A loop glutamate stood out in an otherwise largely hydrophobic site on the target, RPB7, a subunit of RNA polymerase II from Chlorophyta. The binder was a helical miniprotein of 63 residues. All structures and binding effects described here came from computational prediction, with no laboratory testing.

Target sequence: MAFVRGASGGWARLFASGGVWSSLGSFAFAPSAAMFFLLDMERIVTLPPQHFGSQLRETLHKQLVREVEGTCSGKHGYIVCVTRITDSGKGRVQVATGKATFHMKYQCVAFRPFKGEVVDCVVTQINKMGFFADAGPFAIFVSSNLIPEDYTFTNSEQGQSFVSGDEDVKIVKDCEVRVRIVGTRVDHAEIFGIGTIKEDYLGVLGGPEG

Starting binder: MSFRYDSSEENYRELRDAFRKLIKRYLKRFGGNKKAVYKYLERRYGEKFRAVFGMMVEILEEL

This is the structural model for those sequences.
């Protein structure tokens, strides 16, 4: 399997399309890479004594990964993966329990979207208040107020949609849309975007041939 | 938490270098078996973090 970047909007197209990795182009700037960051982080990890043998470093790595990967806050975004442990210290044994605590310093990759970024995403849910879409791990809500005024919410037997005034364009589940992030929110350990399609060059991607 | 200020190109290069080190560690863990590493990466990152998975696979194929 070959895996390459698209020519334009690379990261966003990768997240949104779910399609075949088909570009064989040369290296270029990847605007979507600007949403991924290397972070230096710290965490105290506690291990029971059964792990103090020759496998200690591997066990610390696994425990750290289990504790931090997939977590999210508005401060650091989504922690995607721990890339390395820069320092684990000597450990401090608690006399009463025999457990050891380690002040871990580590490097990780975090995903953190910024206001103003344009992303391609896939619509997941539609209601009268607007629609939800996913750009990979990043969920975006586009309020009906941030959809052009000529679109009308429609609830039919075929499902919920927003239809343009001339009926040429429909926002339906699973369609691809280009969205600008106008804000982010952290809710229950998830980072959530507020987006708009109420600008030029935004909105449903692709033609009517589906 | 501390951020290093980087341009987009410098950030991309550093990100790629970090993934290269990580993939080398996975290769060592799996005895050099690229197929086993690929399956592990696919299971963990293949649907939710497809862009990250893509970069990791590209690096795996280079090594």
């Amino acid at each position: 399997m070959a895996f390459v970047r698209g020519a334009s909007g690379g990261w966003a197209r990768l997240f949104a399309s779910g399609g075949v990795w088909s570009s064989l182009g040369s290296f270029a700037f990847a605007p979507s890479a600007a949403m991924f960051f290397l972070l230096d982080m710290e965490r105290i990890v506690t291990l029971p004594p059964q792990h103090f043998g020759s496998q200690l470093r591997e066990t610390l790595h696994k425990q750290l990964v289990r504790e931090v990967e997939g977590t999210c806050s508005g401060k650091h975004g989504y922690i995607v993966c721990v890339t390395r442990i820069t320092d684990s210290g000597k450990g401090r044994v608690q006399v009463a329990t025999g457990k050891a605590t380690f002040h871990m310093k580590y490097q990780c990759v975090a995903f953190r979207p910024f206001k103003g970024e344009v992303v391609d995403c896939v619509v997941t849910q539609i209601n009268k208040m607007g629609f939800f879409a996913d750009a990979g791990p990043f969920a975006i809500f586009v309020s009906s107020n941030l959809i052009p005024e000529d679109y009308t919410f429609t609830n039919s037997e075929q499902g919920q949609s927003f239809v343009s005034g001339d009926e040429d364009v429909k926002i339906v589940k699973d369609c691809e849309v280009r969205v600008r992030i106008v804000g982010t929110r952290v809710d229950h350990a998830e980072i959530f975007g507020i987006g708009t399609i109420k600008e030029d060059y935004l909105g449903v991607l692709g033609g009517p041939e589906g | 938490m501390s951020f290093r200020y980087d341009s987009s190109e410098e950030n991309y290069r550093e990100l790629r270098d970090a993934f290269r080190k990580l993939i080398k560690r996975y290769l060592k863990r799996f005895g050099g078996n690229k197929k086993a590493v690929y399956k592990y990466l696919e299971r963990r990152y293949g649907e939710k973090f497809r862009a990250v998975f893509g970069m990791m696979v590209e690096i795996l194929e280079e090594l």

Initially, binder Leu15 and Phe19 in helix 1, Tyr45 in helix 2, loop residue Phe49 and Val52 in helix 3 covered the target's strands, while binder Arg44 paired with that glutamate, Glu69. Each round mutated the incumbent, the best binder so far.

Round 1 changed arginine 44 to methionine and methionine 56 to arginine, and the predicted interaction was severely undermined. No reliable pose emerged. Methionine could not keep the salt bridge to target Glu69, and the new arginine put charge in helix 3 where Met56 had grazed target Cys81. Either could have been responsible.

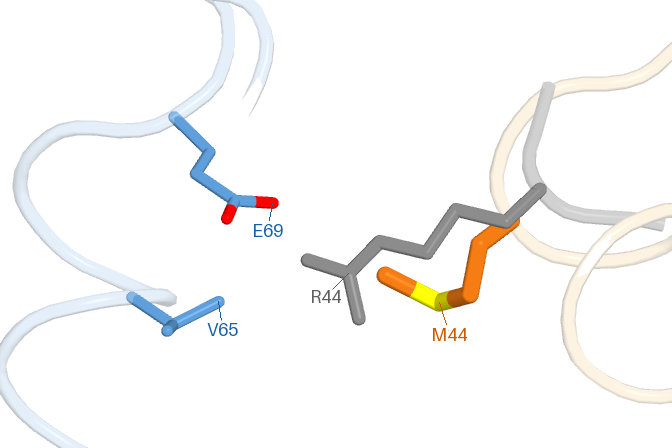
Arginine 44 to methionine, laid onto the earlier pose near target Val65 and Glu69, with the old side chain gray, the new orange and target residues blue. These views use one predicted model apiece and draw its polar contacts as dashes; the text follows the consensus of the predictions, so the two can differ.

The bottom line on round 2, valine 52 to tyrosine with glutamate 58 to lysine, was poorer predicted binding. The pose became uncertain. Binder Val52 had packed against target Phe36, where a large ring may not have fitted; binder Glu58 had lacked a steady partner.

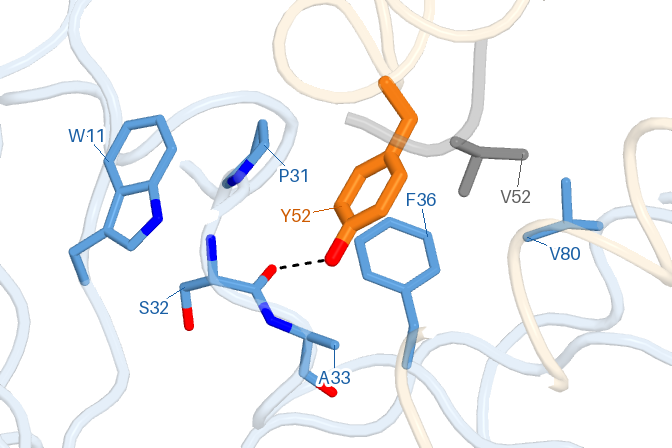
Valine 52 to tyrosine near target Ala33, Phe36 and Val80.

With alanine 18 to glutamate and alanine 51 to glutamate in round 3, predicted affinity was lower than the incumbent's. Again no dependable pose appeared. Binder Ala18 had rested on target Leu38 and Thr83, and Ala51 had brushed target Leu14 and Trp21. These mostly nonpolar neighbours probably offered little to a carboxylate.

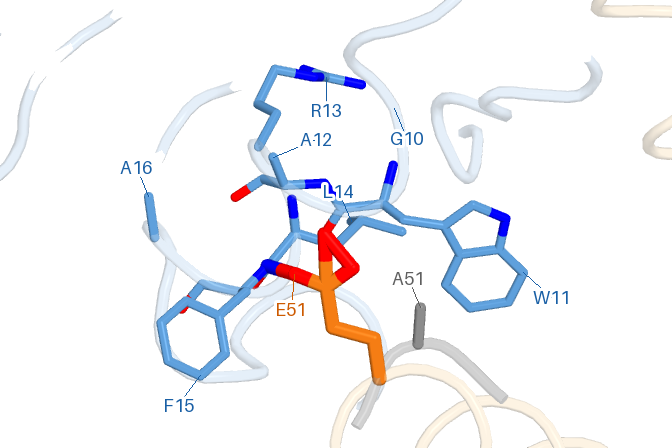
Alanine 51 to glutamate near target Trp11, Arg13 and Leu14.

Due to phenylalanine 19 to leucine and glycine 54 to glutamate in round 4, the modelled interaction was reinforced, giving a new incumbent. Binder Phe19 had packed on target Cys81 and Val109, whereas leucine only grazed these and Thr83. The binder shifted, bringing its Lys48 onto target Tyr78. Position 54 had no steady contact either way, though replacing glycine may have stabilized helix 3.

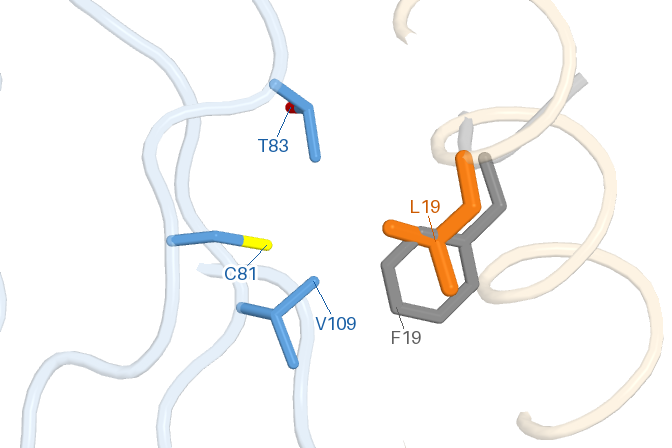
Phenylalanine 19 to leucine near target Cys81, Thr83 and Val109.

Round 5, leucine 19 to histidine with leucine 22 to phenylalanine, came down to much poorer predicted binding. No trustworthy pose remained. A polar ring near target Val109, or extra bulk where binder Leu22 had met target Thr83, could have unseated helix 1.

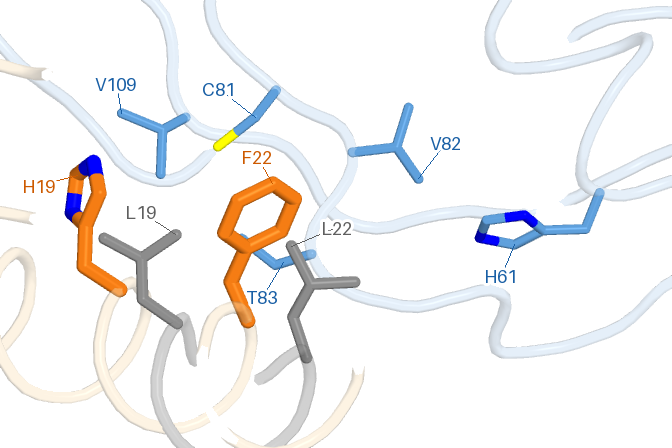
Leucine 19 to histidine and leucine 22 to phenylalanine near target Cys81, Thr83 and Val109.

For lysine 21 to proline and valine 57 to alanine in round 6, predicted affinity was higher, and both were carried forward. Neither position held a steady contact before or after, but the pose moved, setting binder Leu22 against target Cys81 and binder Arg25 against target His61. Proline may have bent helix 1, though the two mutations were not tested separately.

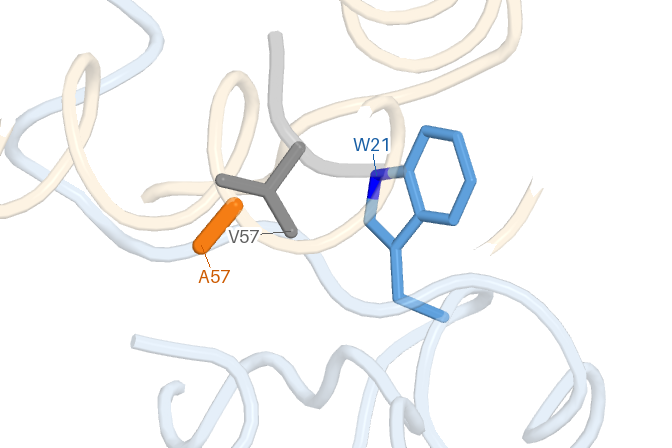
Valine 57 to alanine with target Trp21.

Through serine 8 to valine and phenylalanine 49 to glutamate, round 7 badly weakened the predicted interaction. Binder Phe49 had nestled among target Phe36, Tyr78, Val80, Phe111 and Pro137; in the shifted pose, glutamate kept only Tyr78 and Val80. Charge in this hydrophobic pocket was the likely cost, although position 8 also traded packing on target Phe29 for a glancing touch on Phe15.

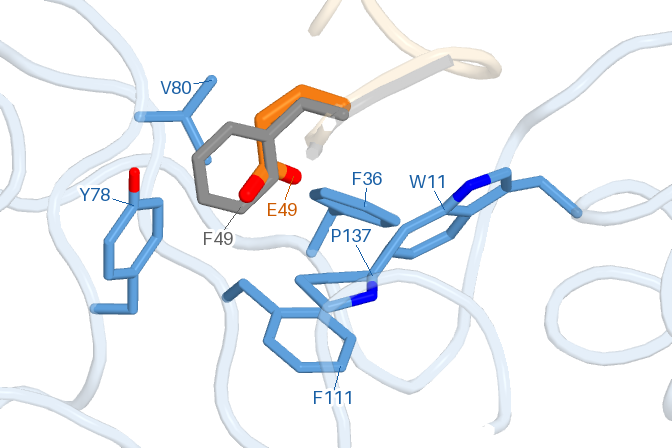
Phenylalanine 49 to glutamate among target Phe36, Tyr78, Val80, Phe111 and Pro137.

The verdict on round 8, asparagine 11 to glutamine with phenylalanine 49 to tyrosine, was essentially unaffected predicted binding, so the incumbent stayed. Glutamine kept the hydrogen bond to the backbone of target Phe36, added one to the Ala33 backbone and packed on Ala34. Tyrosine retained only target Val80 and Pro137. Gains and losses may have cancelled.

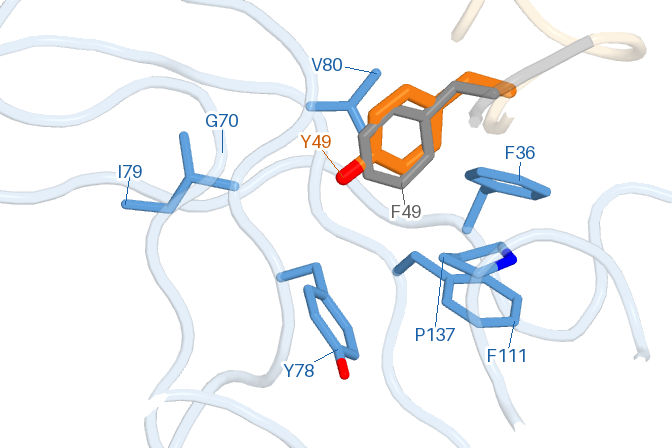
Phenylalanine 49 to tyrosine near target Tyr78, Val80, Phe111 and Pro137.

Round 9 took arginine 4 to phenylalanine and leucine 22 to histidine, and computed affinity was lower. Binder position 4, in a loop, lost target Phe29. His22 kept target Thr83 but exchanged packing on Cys81 for a hydrogen bond to the Val82 backbone, while binder Arg25 bonded to the Thr83 backbone. The new polar contacts apparently did not repay the lost packing.

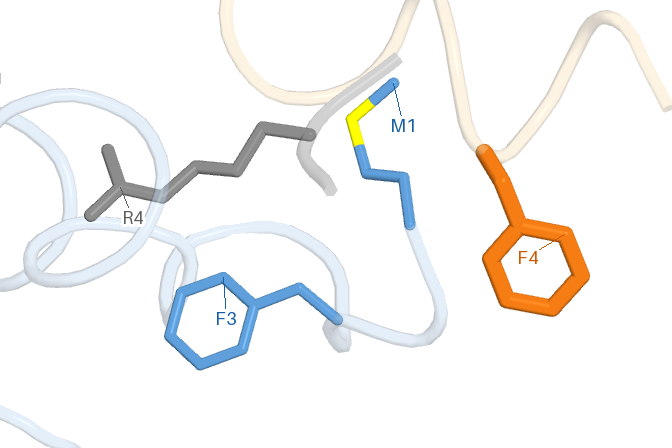
Arginine 4 to phenylalanine near target Met1 and Phe3, with the old binder laid onto the new pose.

Owing to glutamate 14 to arginine and alanine 51 to proline in round 10, the predicted interaction was strengthened, and this variant became the incumbent. Position 14 only skimmed target Leu38 with either charge. Position 51 moved from target Ser32 to Phe36, while binder Arg25 lost its packing on target His61. Proline sits well against aromatic rings, a plausible but unisolated source of the gain.

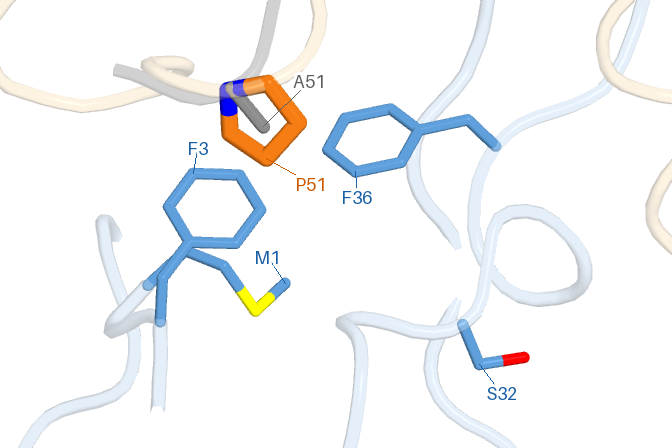
Alanine 51 to proline near target Ser32 and Phe36.

Round 11, alanine 18 to glycine with glutamate 61 to lysine, amounted to unchanged predicted binding and was not kept. Glycine loosened the packing on target Leu38 and Thr83, and binder position 61 stayed without a steady partner. Helix 1 gained contacts with target Phe37, His61 and Arg84, perhaps offsetting lost hydrogen bonds to Ala33 and Glu69 and lost packing on Val80.

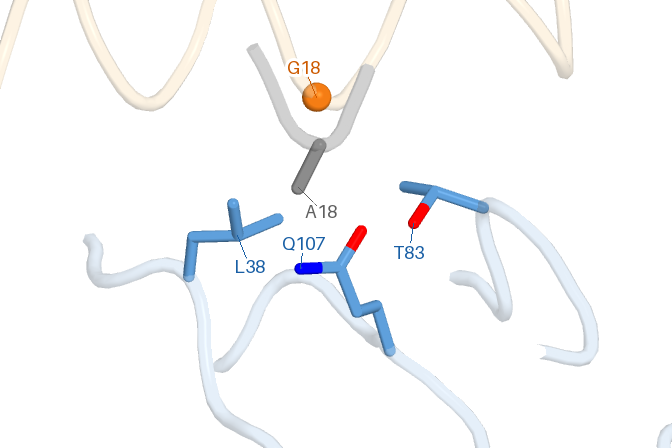
Alanine 18 to glycine near target Leu38, Thr83 and Gln107.

With tyrosine 5 to valine and arginine 44 to phenylalanine, round 12 showed lower predicted affinity. Binder position 5 had no steady contact in either form. Phenylalanine gave up the salt bridge to target Glu69 and found no replacement, making it the likelier cause.

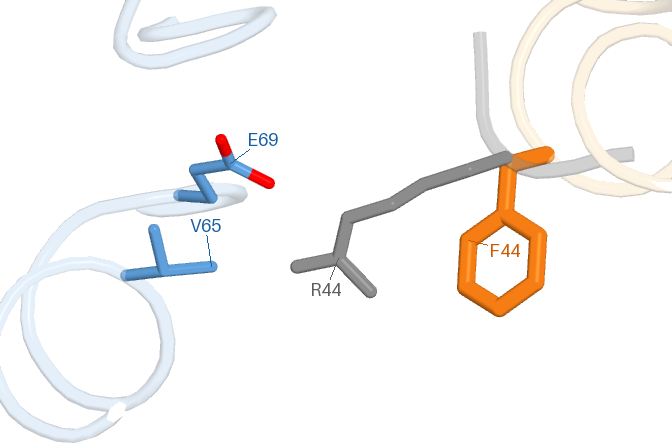
Arginine 44 to phenylalanine near target Val65 and Glu69.

Due to serine 2 to proline and alanine 57 to valine in round 13, the modelled interaction was undermined. The pose shifted, but neither binder position engaged the target steadily before or after, so the contacts left this result unexplained.

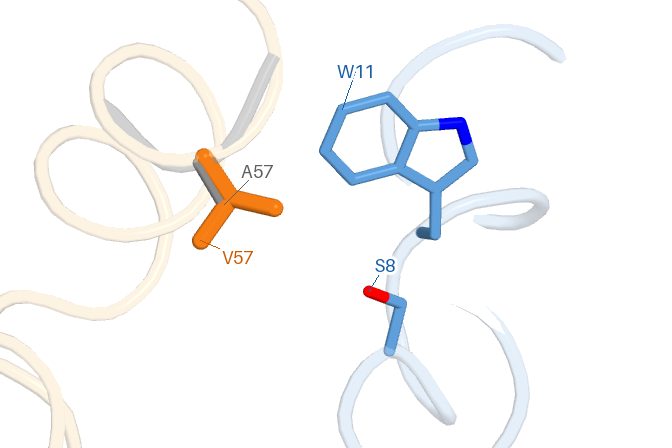
Alanine 57 to valine near target Ser8 and Trp11, with the old binder laid onto the new pose.

The upshot of round 14, alanine 18 to isoleucine with arginine 44 to glutamate, was far poorer predicted binding. The binder had no credible placement. Isoleucine may have crowded target Leu38 and Thr83, and glutamate put a like charge where arginine had paired with target Glu69.

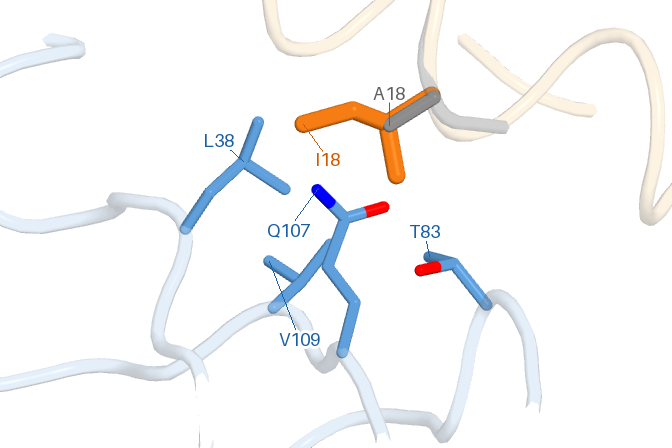
Alanine 18 to isoleucine, laid onto the earlier pose near target Leu38, Thr83 and Val109.

For arginine 25 to valine and proline 51 to tyrosine in round 15, predicted affinity was similar, and the incumbent stood. Valine dropped faint contacts with target His61 and Thr83, while tyrosine kept target Phe36 and added Pro31 and Ala33. Binder Arg29 reached target His61 and Lys62, and binder Lys48 met target Tyr78, but binder Leu19 left target Val109. The broader contact brought no clear benefit.

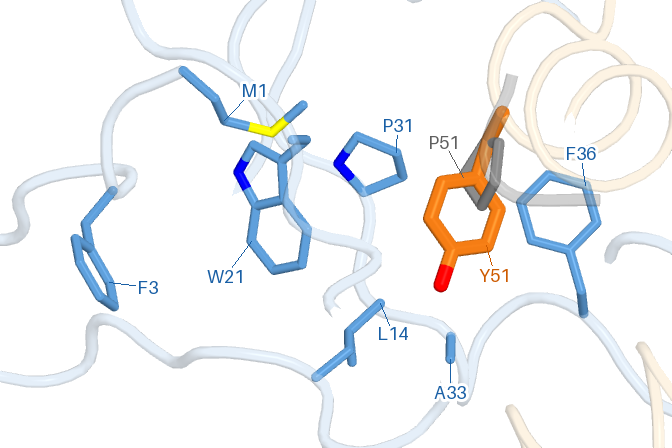
Proline 51 to tyrosine near target Pro31, Ala33 and Phe36.

After arginine 14 to lysine and lysine 48 to glutamine in round 16, the predicted interaction was undisturbed, and neither was adopted. Lys14 brushed target Leu38 as arginine had. Gln48 still packed on target Pro137 and added a backbone hydrogen bond with target Trp11, suggesting that this loop position did not need a charge.

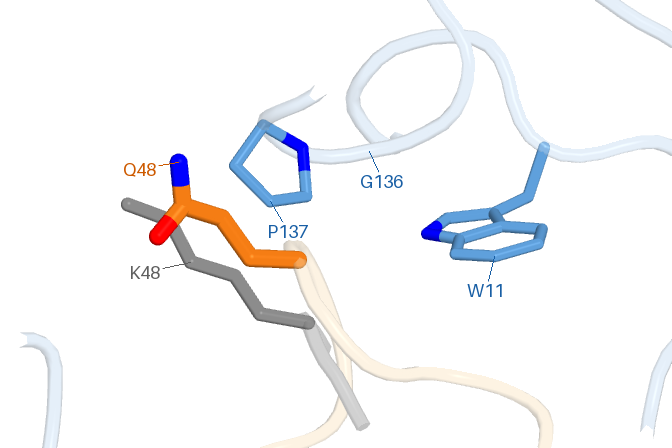
Lysine 48 to glutamine near target Trp11, Gly136 and Pro137.

The bottom line on round 17, tyrosine 5 to asparagine with phenylalanine 49 to tyrosine, was little change in predicted binding, leaving the incumbent in place. Position 5 remained disengaged. Tyr49 held target Tyr78, Val80 and Pro137 but lost Phe111, and binder Leu15 lost target Phe37. As in round 8, keeping an aromatic ring seemed sufficient.

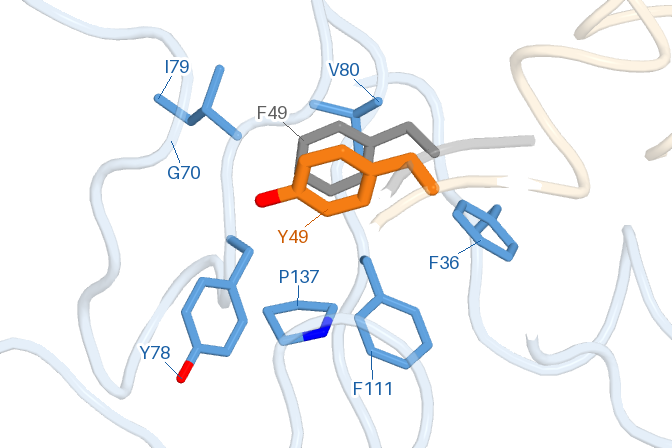
Phenylalanine 49 to tyrosine near target Tyr78, Val80, Phe111 and Pro137.

With leucine 15 to tyrosine and arginine 25 to aspartate in round 18, predicted affinity was far lower. Binder Leu15 had packed on target Phe36, Phe37, Leu38 and Val109; tyrosine kept only Phe36 and Leu38, and binder Phe49 slipped off target Phe111. Asp25 had no steady contact, but neither had valine in round 15, so suspicion fell mainly on the bulky tyrosine.

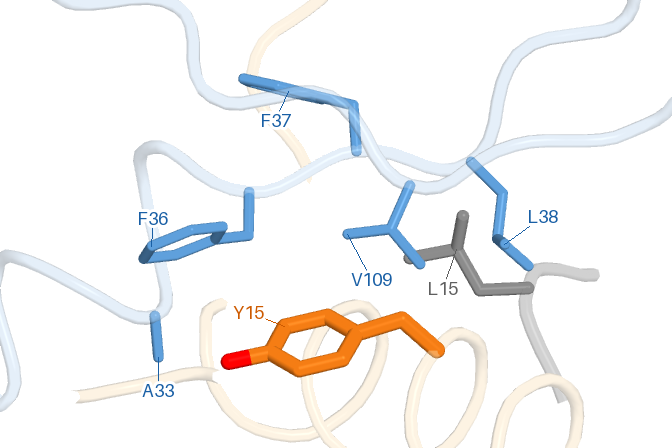
Leucine 15 to tyrosine near target Phe36, Phe37, Leu38 and Val109.

The round 10 design finished best, with a confidently modelled interface and far better predicted binding than the start. It carried Arg14, Leu19, Pro21, Pro51, Glu54 and Ala57.

Final binder: MSFRYDSSEENYRRLRDALRPLIKRYLKRFGGNKKAVYKYLERRYGEKFRPVFEMMAEILEEL

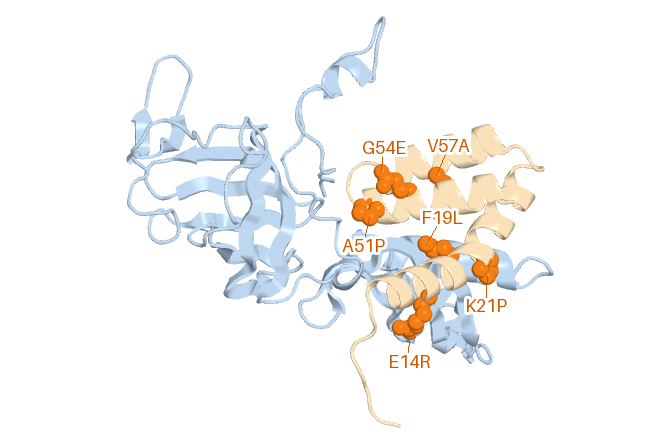
The final complex, with the target pale blue, the binder pale orange and side chains that differ from the start as orange spheres.

Although mutations always came in pairs, the predictions favored close hydrophobic coverage of the target's strands. That meant binder leucines at 15, 19 and 22 over target Phe36, Leu38, Cys81 and Val109, a small residue at 18 against Leu38 and Thr83, and phenylalanine or tyrosine at 49 by Tyr78, Val80 and Pro137. Binder Pro51 and Val52 covered target Phe36, and Met56 met Cys81. The favored polar anchors were binder Asn11 on the backbone of target Ala33 and Phe36, and binder Arg44 and Tyr45 on target Glu69. The predictions argued against losing Arg44, adding bulk at 15, 18, 22 or 52, placing histidine at 19 or 22, and putting charge at 18, 49, 51 or 56.